How a nanobody can meet a charged and greasy patch on a response regulator

How does one small surface satisfy a patch that is charged, greasy and rich in exposed backbone all at once? That is the problem this site poses. Acidic and basic side chains stand close together, so a charge that pleases one neighbor may offend the next. Between them lie apolar and aromatic surfaces, which reward snug packing, and a strand whose backbone can pair with a binder's own. The target is a two-component system response regulator from Rhodospirillales, possibly one domain of it, and the binder is a nanobody. Everything below, structures and verdicts alike, is a model's computed opinion, not a laboratory measurement.

Target sequence: MAKTILVIEHNKLHLKLFNDILQANSFNTVLTSDERKAIELAKAHYPDLIIMGIRMPSLSDLDTTKLIKSEDDLKEIPIIAVTALTMKDDERNICDSGCDAYIKKPISVVPFIKTIQDFLR
Starting nanobody sequence: QVQLVESGGGLVQAGGSLRLSCAASGSSVSDNSMGWYRQAPGKQRELVAAISRRGTLDYADSVKGRFTISRDNAKNTVYLQMNSLKPGDTAVYYCNLKRESGGVVVYYWGQGTQVTVSS

Computed backbone of the complex, before any changes:
């Protein structure tokens, strides 16, 4: 059975790019450009992995990540942050949110897919 | 696959000492940044101590002078020596490994070990 990836990404061009890459690699996808829908969609679909686009400087994306990790039925779902954030304080905030990994924008397809596959093994 | 196993926690009286160990498998402690975090009930997880790949040390202000992070590359193990323990140090302590490669950072966590400091 194909794995399902929930993608939260506010930039609609990046959302389309991530979806195209994931679909080409045989993943099912659930997409939103609105982080406020993330928990609702996670509970509706119970995805195998979540990709969270982090806007700079946005605390709501990180707070949403923390909320997902605080839910007993969702907290085991791996979360990969995708972000342009490059400062040390930004990296600490990502780690503190409970993300399992982060990938710097612009993404490279091979590391992006490999990271996802490693978490889903 | 990376696994981290913490040990060395327990009950200790204030002023006492403990040494925590974190045995790593699936990745080398020398090739990655390693850290210790702690979480008290009802509080957010906080950094206690970290050691970078190059050996640069970082400590929370609340533990400076009392705690020492170190690693033994031959045993693939990271230690946290905790001296002059206070009741406020009571928490679950987690080992953390941060792997960086190709624009990707992955965080790995152990299961945690309980440290309880009685007055």
């Amino acid at each position: 059975m194909a794995k399902t990836i929930l993608v939260i990404e506010h930039n609609k061009l990046h959302l389309k790019l991530f979806n195209d890459i994931l679909q080409a690699n045989s993943f099912n996808t659930v997409l939103t450009s609105d982080e406020r829908k993330a928990i609702e969609l996670a509970k509706a679909h119970y995805p195998d992995l979540i990709i969270m686009g982090i806007r700079m400087p946005s605390l709501s994306d990180l707070d949403t990540t923390k909320l997902i990790k605080s839910e007993d039925d969702l907290k085991e779902i791996p979360i990969i942050a995708v972000t342009a954030l490059t400062m040390k304080d930004d990296e600490r905030n990502i780690c503190d949110s409970g993300c399992d990994a982060y990938i710097k924008k612009p993404i490279s397809v091979v590391p992006f897919i490999k990271t996802i596959q490693d978490f889903l093994r | 696959q990376v696994q981290l196993v913490e040990s060395g926690g327990g009950l200790v009286q204030a002023g006492g000492s403990l040494r925590l160990s974190c045995a790593a498998s699936g990745s080398s402690v020398s090739d990655n940044s390693m850290g210790w975090y702690r979480q008290a009930p009802g509080k957010q997880r906080e950094l206690v101590a970290a050691i970078s790949r190059r050996g640069t040390l970082d400590y929370a202000d609340s533990v400076k002078g009392r705690f020492t992070i170190s690693r033994d590359n031959a045993k693939n193990t990271v230690y946290l020596q905790m001296n002059s323990l206070k009741p406020g140090d009571t928490a679950v302590y987690y080992c953390n490994l941060k792997r960086e490669s190709g624009g990707v950072v992955v965080y790995y966590w152990g299961q945690g070990t309980q440290v309880t400091v009685s007055s």

Residues are counted straight along each chain, not by an antibody scheme. On the target, helix residues E91, R92 and C95 face the binder alongside the strand A101 to K104 and the loop P106 to S108. The binder answers mostly with its third loop, CDR3, running from K98 to Y107 and beyond. In the starting model, binder K98 pairs with target E91, binder D58 with target R92, and binder E100 sits uncomfortably near target E91, which has the same charge. This nanobody is the first working design, and each variant is compared with the working design of its moment.

What happens with V104N, when the binder's V104 in CDR3 packs against target I103 and T115? The variant is a poorer predicted binder, and V104 stays. The model settles on no dependable arrangement, so there are no new contacts to read. A likely reason is that asparagine brings a polar group to a spot where valine offers an apolar one.

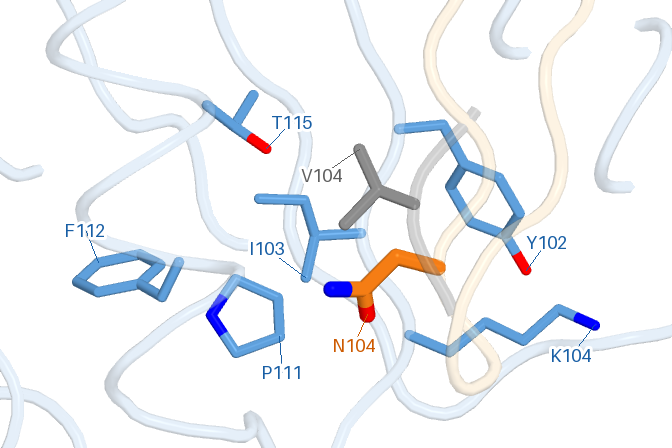
Close-up of V104N, with the old side chain gray, the new one orange and target residues Y102, I103, K104, P111, F112 and T115 blue. Only one of the repeated predictions is pictured each time, with dashes for its possible hydrogen bonds; the text goes by what most predictions agree on, which may be fewer bonds.

Next door, the binder's V105 packs on target Y102 and shares a backbone-to-backbone hydrogen bond with it. What does V105E do? Predicted affinity decreases, so the mutation is dropped. Again the modelled pose is too uncertain to interpret. Glutamate puts a negative charge where an apolar side chain had met an aromatic ring, which probably costs more than it returns.

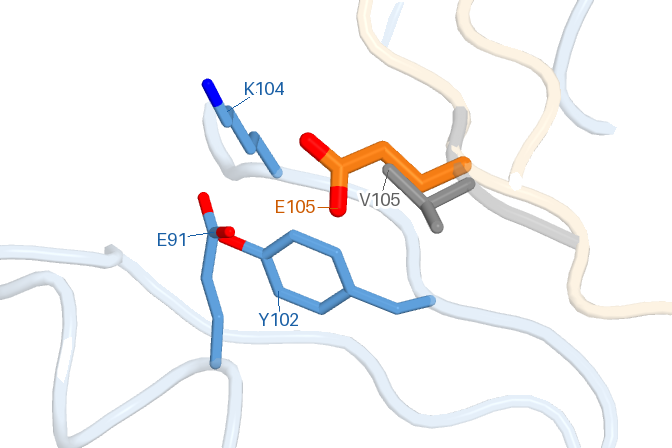
Close-up of V105E, with target residues E91, Y102 and K104 drawn.

Suppose the binder's V104 stays apolar but grows: how does V104L fare, given valine's packing on target I103 and T115? This mutation is predicted to impair binding, and the working design is unchanged. No trustworthy pose emerges here either. Since leucine is just as greasy as valine, its extra size is the more likely trouble.

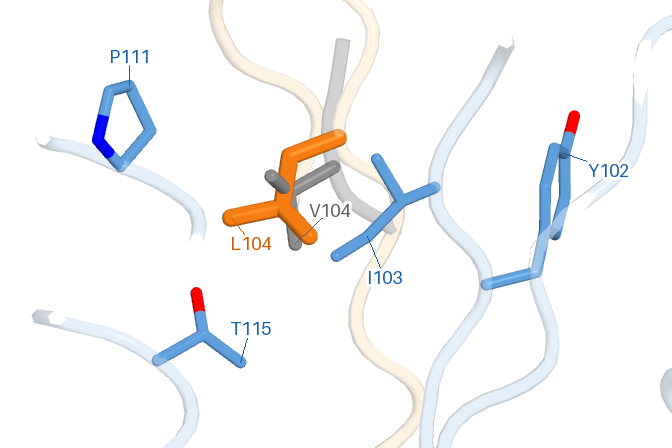
Close-up of V104L, with target residues Y102, I103, P111 and T115 drawn.

At the end of the loop, the binder's Y107 lies against target C95 and Y102, and its backbone hydrogen-bonds to that of target D100. What follows from Y107T? The predicted effect is negative, and Y107 is kept. The model gives no reliable placement for the threonine. A small side chain in place of a large aromatic one probably leaves much of this surface uncovered.

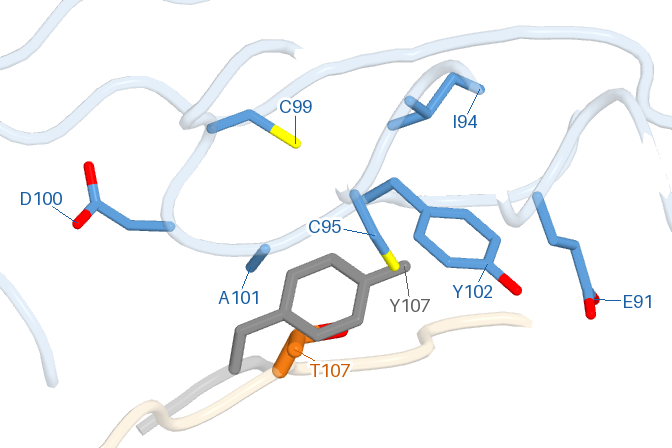
Close-up of Y107T, with target residues E91, I94, C95, C99, D100, A101 and Y102 drawn.

The binder's G103 has no side chain and touches the target only through a backbone-to-backbone hydrogen bond with K104. What does G103Q change? It is a far better predicted binder, and Q103 joins the working design. The backbone bond to target K104 remains, while the new side chain packs on I103, K104, I107 and S108 and hydrogen-bonds to the backbone of K104, P106 and S108, as well as to the S108 side chain. The likely reason is that a long, polar amide can satisfy polar groups that glycine leaves unanswered.

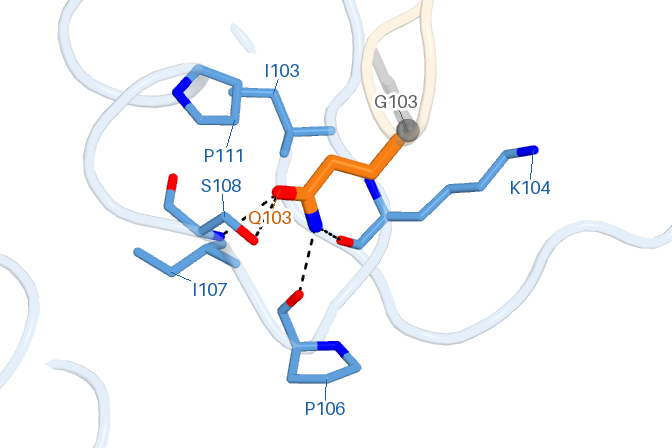
Close-up of G103Q, with target residues I103, K104, P106, I107, S108 and P111 drawn.

Does Y107T read differently now that Q103 is in place? In the new working design, the binder's Y107 packs on target C95, D100 and Y102 and keeps its backbone bond to D100. The variant is expected to hurt binding badly, and it is not carried forward. Once more the pose is unresolved. The loss of a large aromatic side chain remains the simplest explanation.

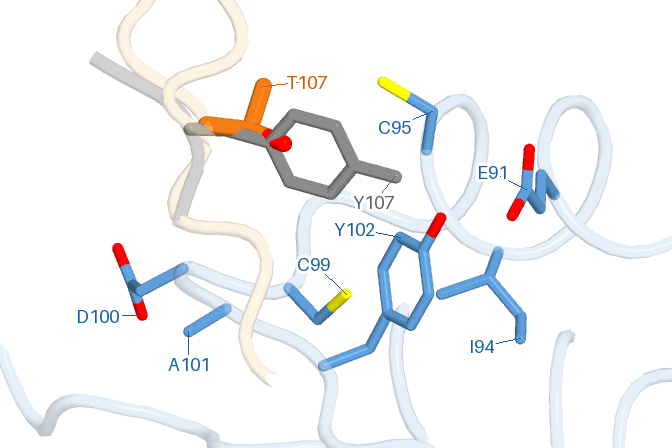
Close-up of Y107T in the design carrying Q103, with target residues E91, I94, C95, C99, D100, A101 and Y102 drawn.

What if the same residue loses only its hydroxyl? Y107F starts from the same contacts: packing on target C95, D100 and Y102, plus the backbone bond to D100. Predicted affinity increases, and F107 enters the working design. The ring now packs on target E91, I94, C95, C99, D100 and Y102, and the backbone bond persists. Elsewhere, binder Y37 gains a hydrogen bond to target D96, binder E100 moves from an awkward closeness to E91 to a salt bridge with K104, and binder K98 trades its salt bridge with E91 for packing on C95. A wholly apolar ring may simply suit the greasy part of this surface better.

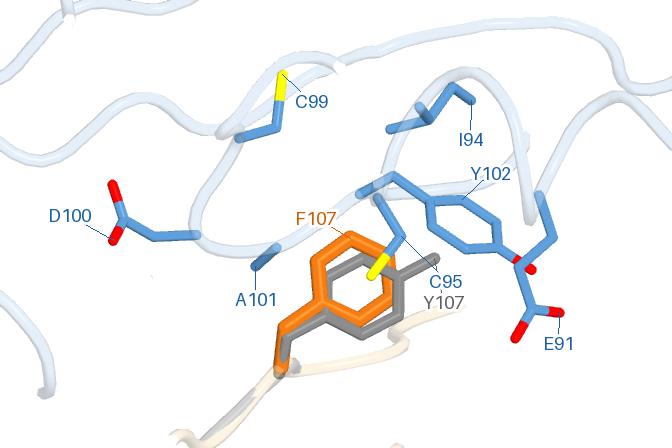
Close-up of Y107F, with target residues E91, I94, C95, C99, D100, A101 and Y102 drawn.

That leaves the binder's K98 packing on target C95 with no salt bridge. How does K98F compare? It is a better predicted binder, and F98 is carried forward. The phenylalanine packs on target E91, R92 and C95. Nearby, the binder's M34 gains a backbone hydrogen bond to R92, and Y37 gains a hydrogen bond to R92 and packing on D96. One plausible reading is that an uncharged side chain fits here better than a lysine without a charged partner.

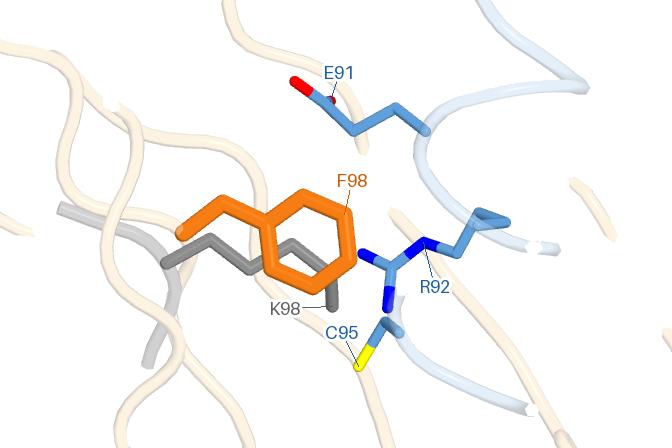
Close-up of K98F, with target residues E91, R92 and C95 drawn.

Must that uncharged side chain be aromatic? F98I tests a smaller one where the binder's F98 packs on target E91, R92 and C95. The prediction barely moves, so F98 stays. Isoleucine still packs on E91 and R92 but not C95. Binder S33 gains a hydrogen bond to R92, while M34 loses its backbone bond to R92 and V104 its packing on I103. These gains and losses may roughly cancel.

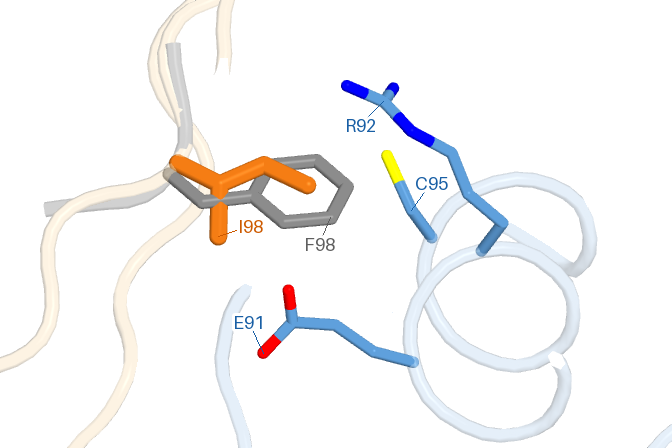
Close-up of F98I, with target residues E91, R92 and C95 drawn.

The binder's E100 now forms a salt bridge with target K104. What happens if E100D keeps the charge but shortens the side chain? Predicted binding is about the same, and E100 is retained. The aspartate only grazes K104, probably because it is shorter. Meanwhile the backbone of binder G102 gains a hydrogen bond to K104, and Q103 packs on that lysine, which may make up the difference.

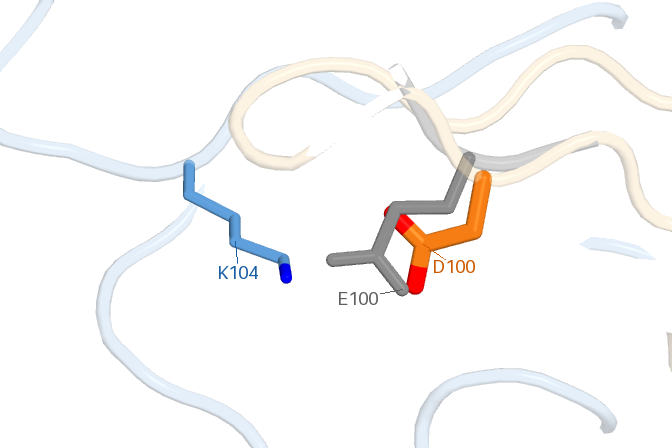
Close-up of E100D, with target residue K104 drawn.

Can a branched, apolar side chain replace the ring at binder position 107? Before F107I, the phenylalanine packs on target I94, C95, C99, D100, A101 and Y102 and holds its backbone bond to D100. The variant is a poorer predicted binder, and F107 stays. Isoleucine keeps the backbone bond but packs only on C95 and D100. Binder D58 regains a salt bridge with R92 and Y37 packs on C95, yet the M34 and Y37 hydrogen bonds to R92 vanish, along with Y37's packing on D96. The smaller side chain likely covers too little surface.

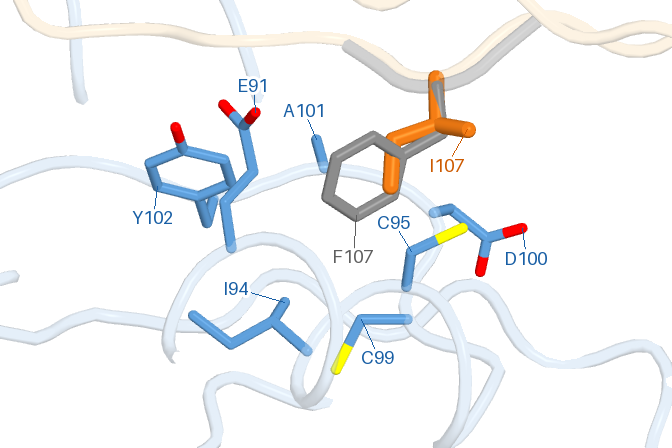
Close-up of F107I, with target residues E91, I94, C95, C99, D100, A101 and Y102 drawn.

The binder's V106 makes only slight contact with target D100, A101 and F119. Does the longer side chain of V106M matter? There is no clear change in predicted affinity, and V106 remains. Methionine does pack on F119, as its added reach would allow, but the neighboring V104 loses its packing on I103 and T115. A gain at one residue may be offset by a loss at the next.

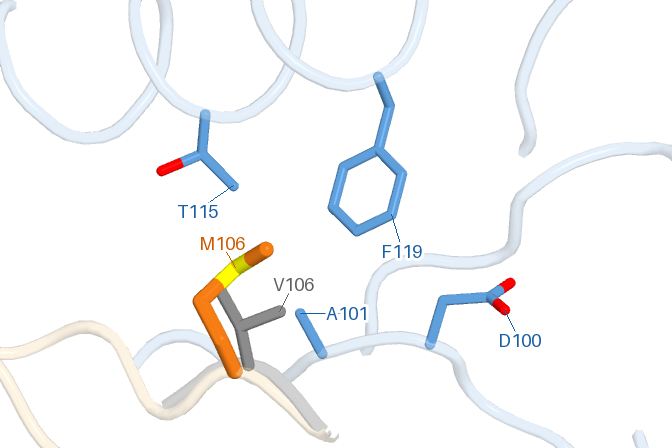
Close-up of V106M, with target residues D100, A101, T115 and F119 drawn.

What does V105S do to the binder residue that packs on target Y102 and pairs with its backbone? The mutation is predicted to impair binding severely, and V105 is kept. Oddly, serine preserves both contacts and adds a hydrogen bond to target E91. The losses lie elsewhere: M34's backbone bond to R92, N96's hydrogen bond to R92 and Y37's packing on D96. The contacts do not fully explain so large a drop, though a smaller, more polar side chain may suit the aromatic neighbor less well.

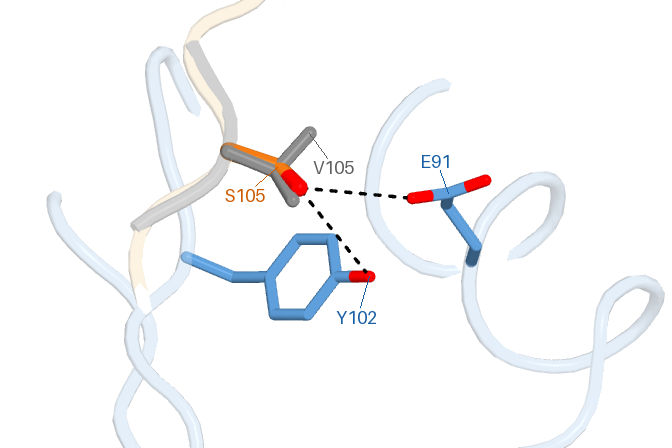
Close-up of V105S, with target residues E91 and Y102 drawn.

And if the binder's V104, packed on target I103 and T115, becomes a large aromatic? V104Y is a far poorer predicted binder, so valine stays. Tyrosine packs on I103, P111 and F112 and hydrogen-bonds to the backbone of S108 and F112, but T115 is no longer packed and binder Q103 loses its packing on I103. The added contacts do not account for the fall; the ring's bulk may strain a place that suits something smaller.

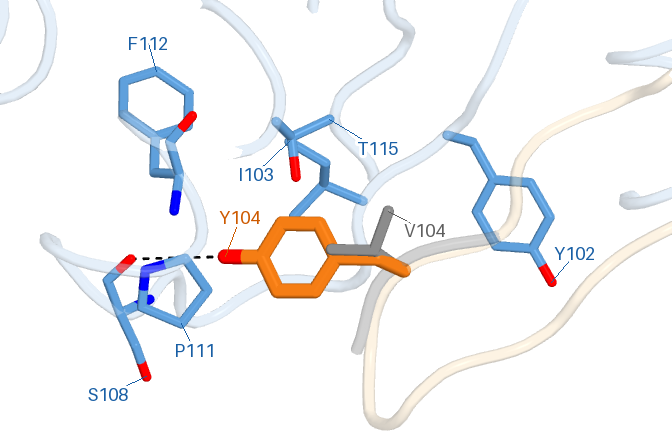
Close-up of V104Y, with target residues Y102, I103, S108, P111, F112 and T115 drawn.

How does F107T fare, given the ring's broad packing on target I94, C95, C99, D100, A101 and Y102 and its backbone bond to D100? Predicted affinity falls steeply, and F107 stays. Threonine keeps the backbone bond, and its side chain hydrogen-bonds to the backbone of C99 and D100, but no packing by it remains. Binder D58 pairs with R92 and Y37 packs on C95, while M34 and Y37 lose their hydrogen bonds to R92 and Y37 its packing on D96. New polar contacts probably cannot repay the lost apolar surface.

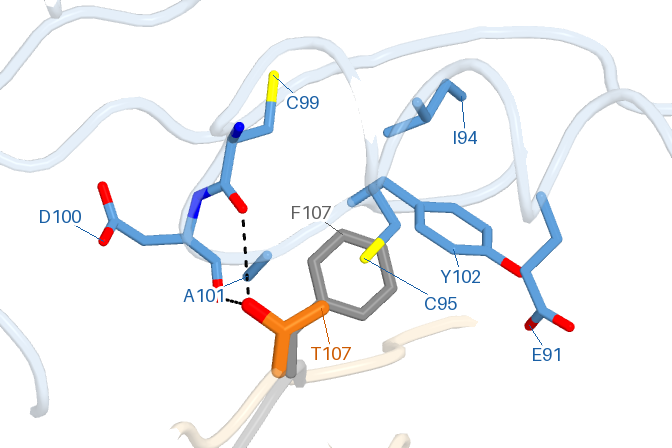
Close-up of F107T, with target residues E91, I94, C95, C99, D100, A101 and Y102 drawn.

Can the binder's F98, packed on target E91, R92 and C95, give way to a compact proline? F98P leaves predicted binding much as it was, and F98 is retained. Proline just brushes E91. The hydrogen bonds to R92 from M34, Y37 and N96 disappear, but D58 forms a salt bridge with R92, Y37 packs on C95 and F107 packs on E91. Such rearrangement may compensate for the missing ring.

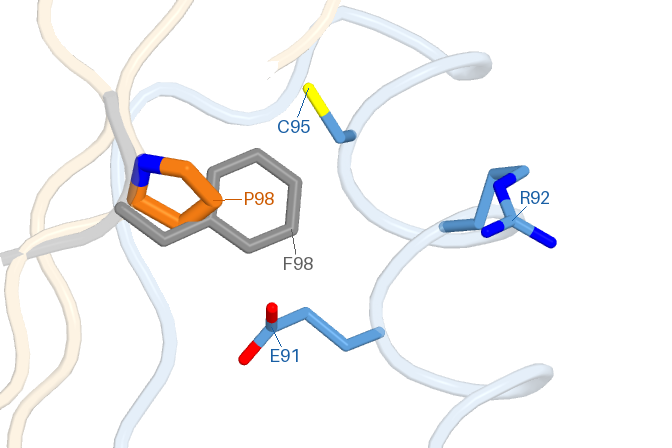
Close-up of F98P, with target residues E91, R92 and C95 drawn.

Finally, what does V105P do where the binder's valine packs on target Y102 and shares a backbone hydrogen bond with it? It is expected to hurt binding greatly, and V105 stays. The model finds no dependable pose. Proline is a poor partner for backbone pairing, which is a likely cause.

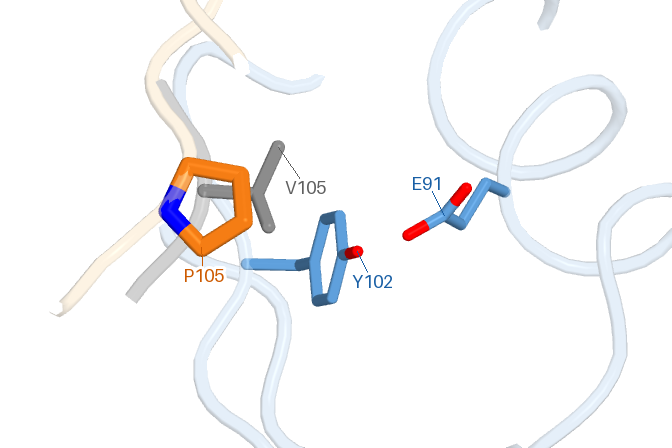
Close-up of V105P, with target residues E91 and Y102 drawn.

The best design overall is therefore the one carrying G103Q, Y107F and K98F, and it is a far better predicted binder than the starting nanobody.

Final nanobody sequence: QVQLVESGGGLVQAGGSLRLSCAASGSSVSDNSMGWYRQAPGKQRELVAAISRRGTLDYADSVKGRFTISRDNAKNTVYLQMNSLKPGDTAVYYCNLFRESGQVVVFYWGQGTQVTVSS

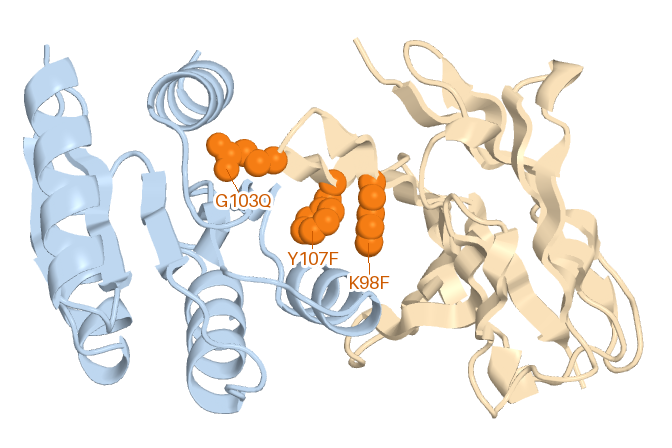
The whole final complex, with the target pale blue, the binder pale orange and the side chains that differ from the start shown as orange spheres.

What, then, does this target want from a binder? The predictions favor a CDR3 that pairs with the strand through its backbone and fits the surface closely with its side chains. Position 103 favors a long, polar glutamine that reaches the loop around P106 and S108; no other side chain is tried there. Position 104 favors a compact, apolar valine: polar asparagine, larger leucine and bulky tyrosine all do worse. Position 105 also favors valine beside Y102, and charge, a small polar group and proline are all best avoided. Position 107 favors a large aromatic, phenylalanine over tyrosine, since isoleucine covers too little and threonine does worse still.

Other positions are more forgiving. At 98, replacing lysine with phenylalanine helps, yet isoleucine and proline do about as well as phenylalanine, so no aromatic is strictly needed. Shortening the acid at 100 or lengthening the side chain at 106 changes little. Around R92, the binder's contacts shift from variant to variant, so no single one of them can be called essential. The broader lesson is that extra contacts do not guarantee a better prediction: size and polarity must also suit the place where they are made.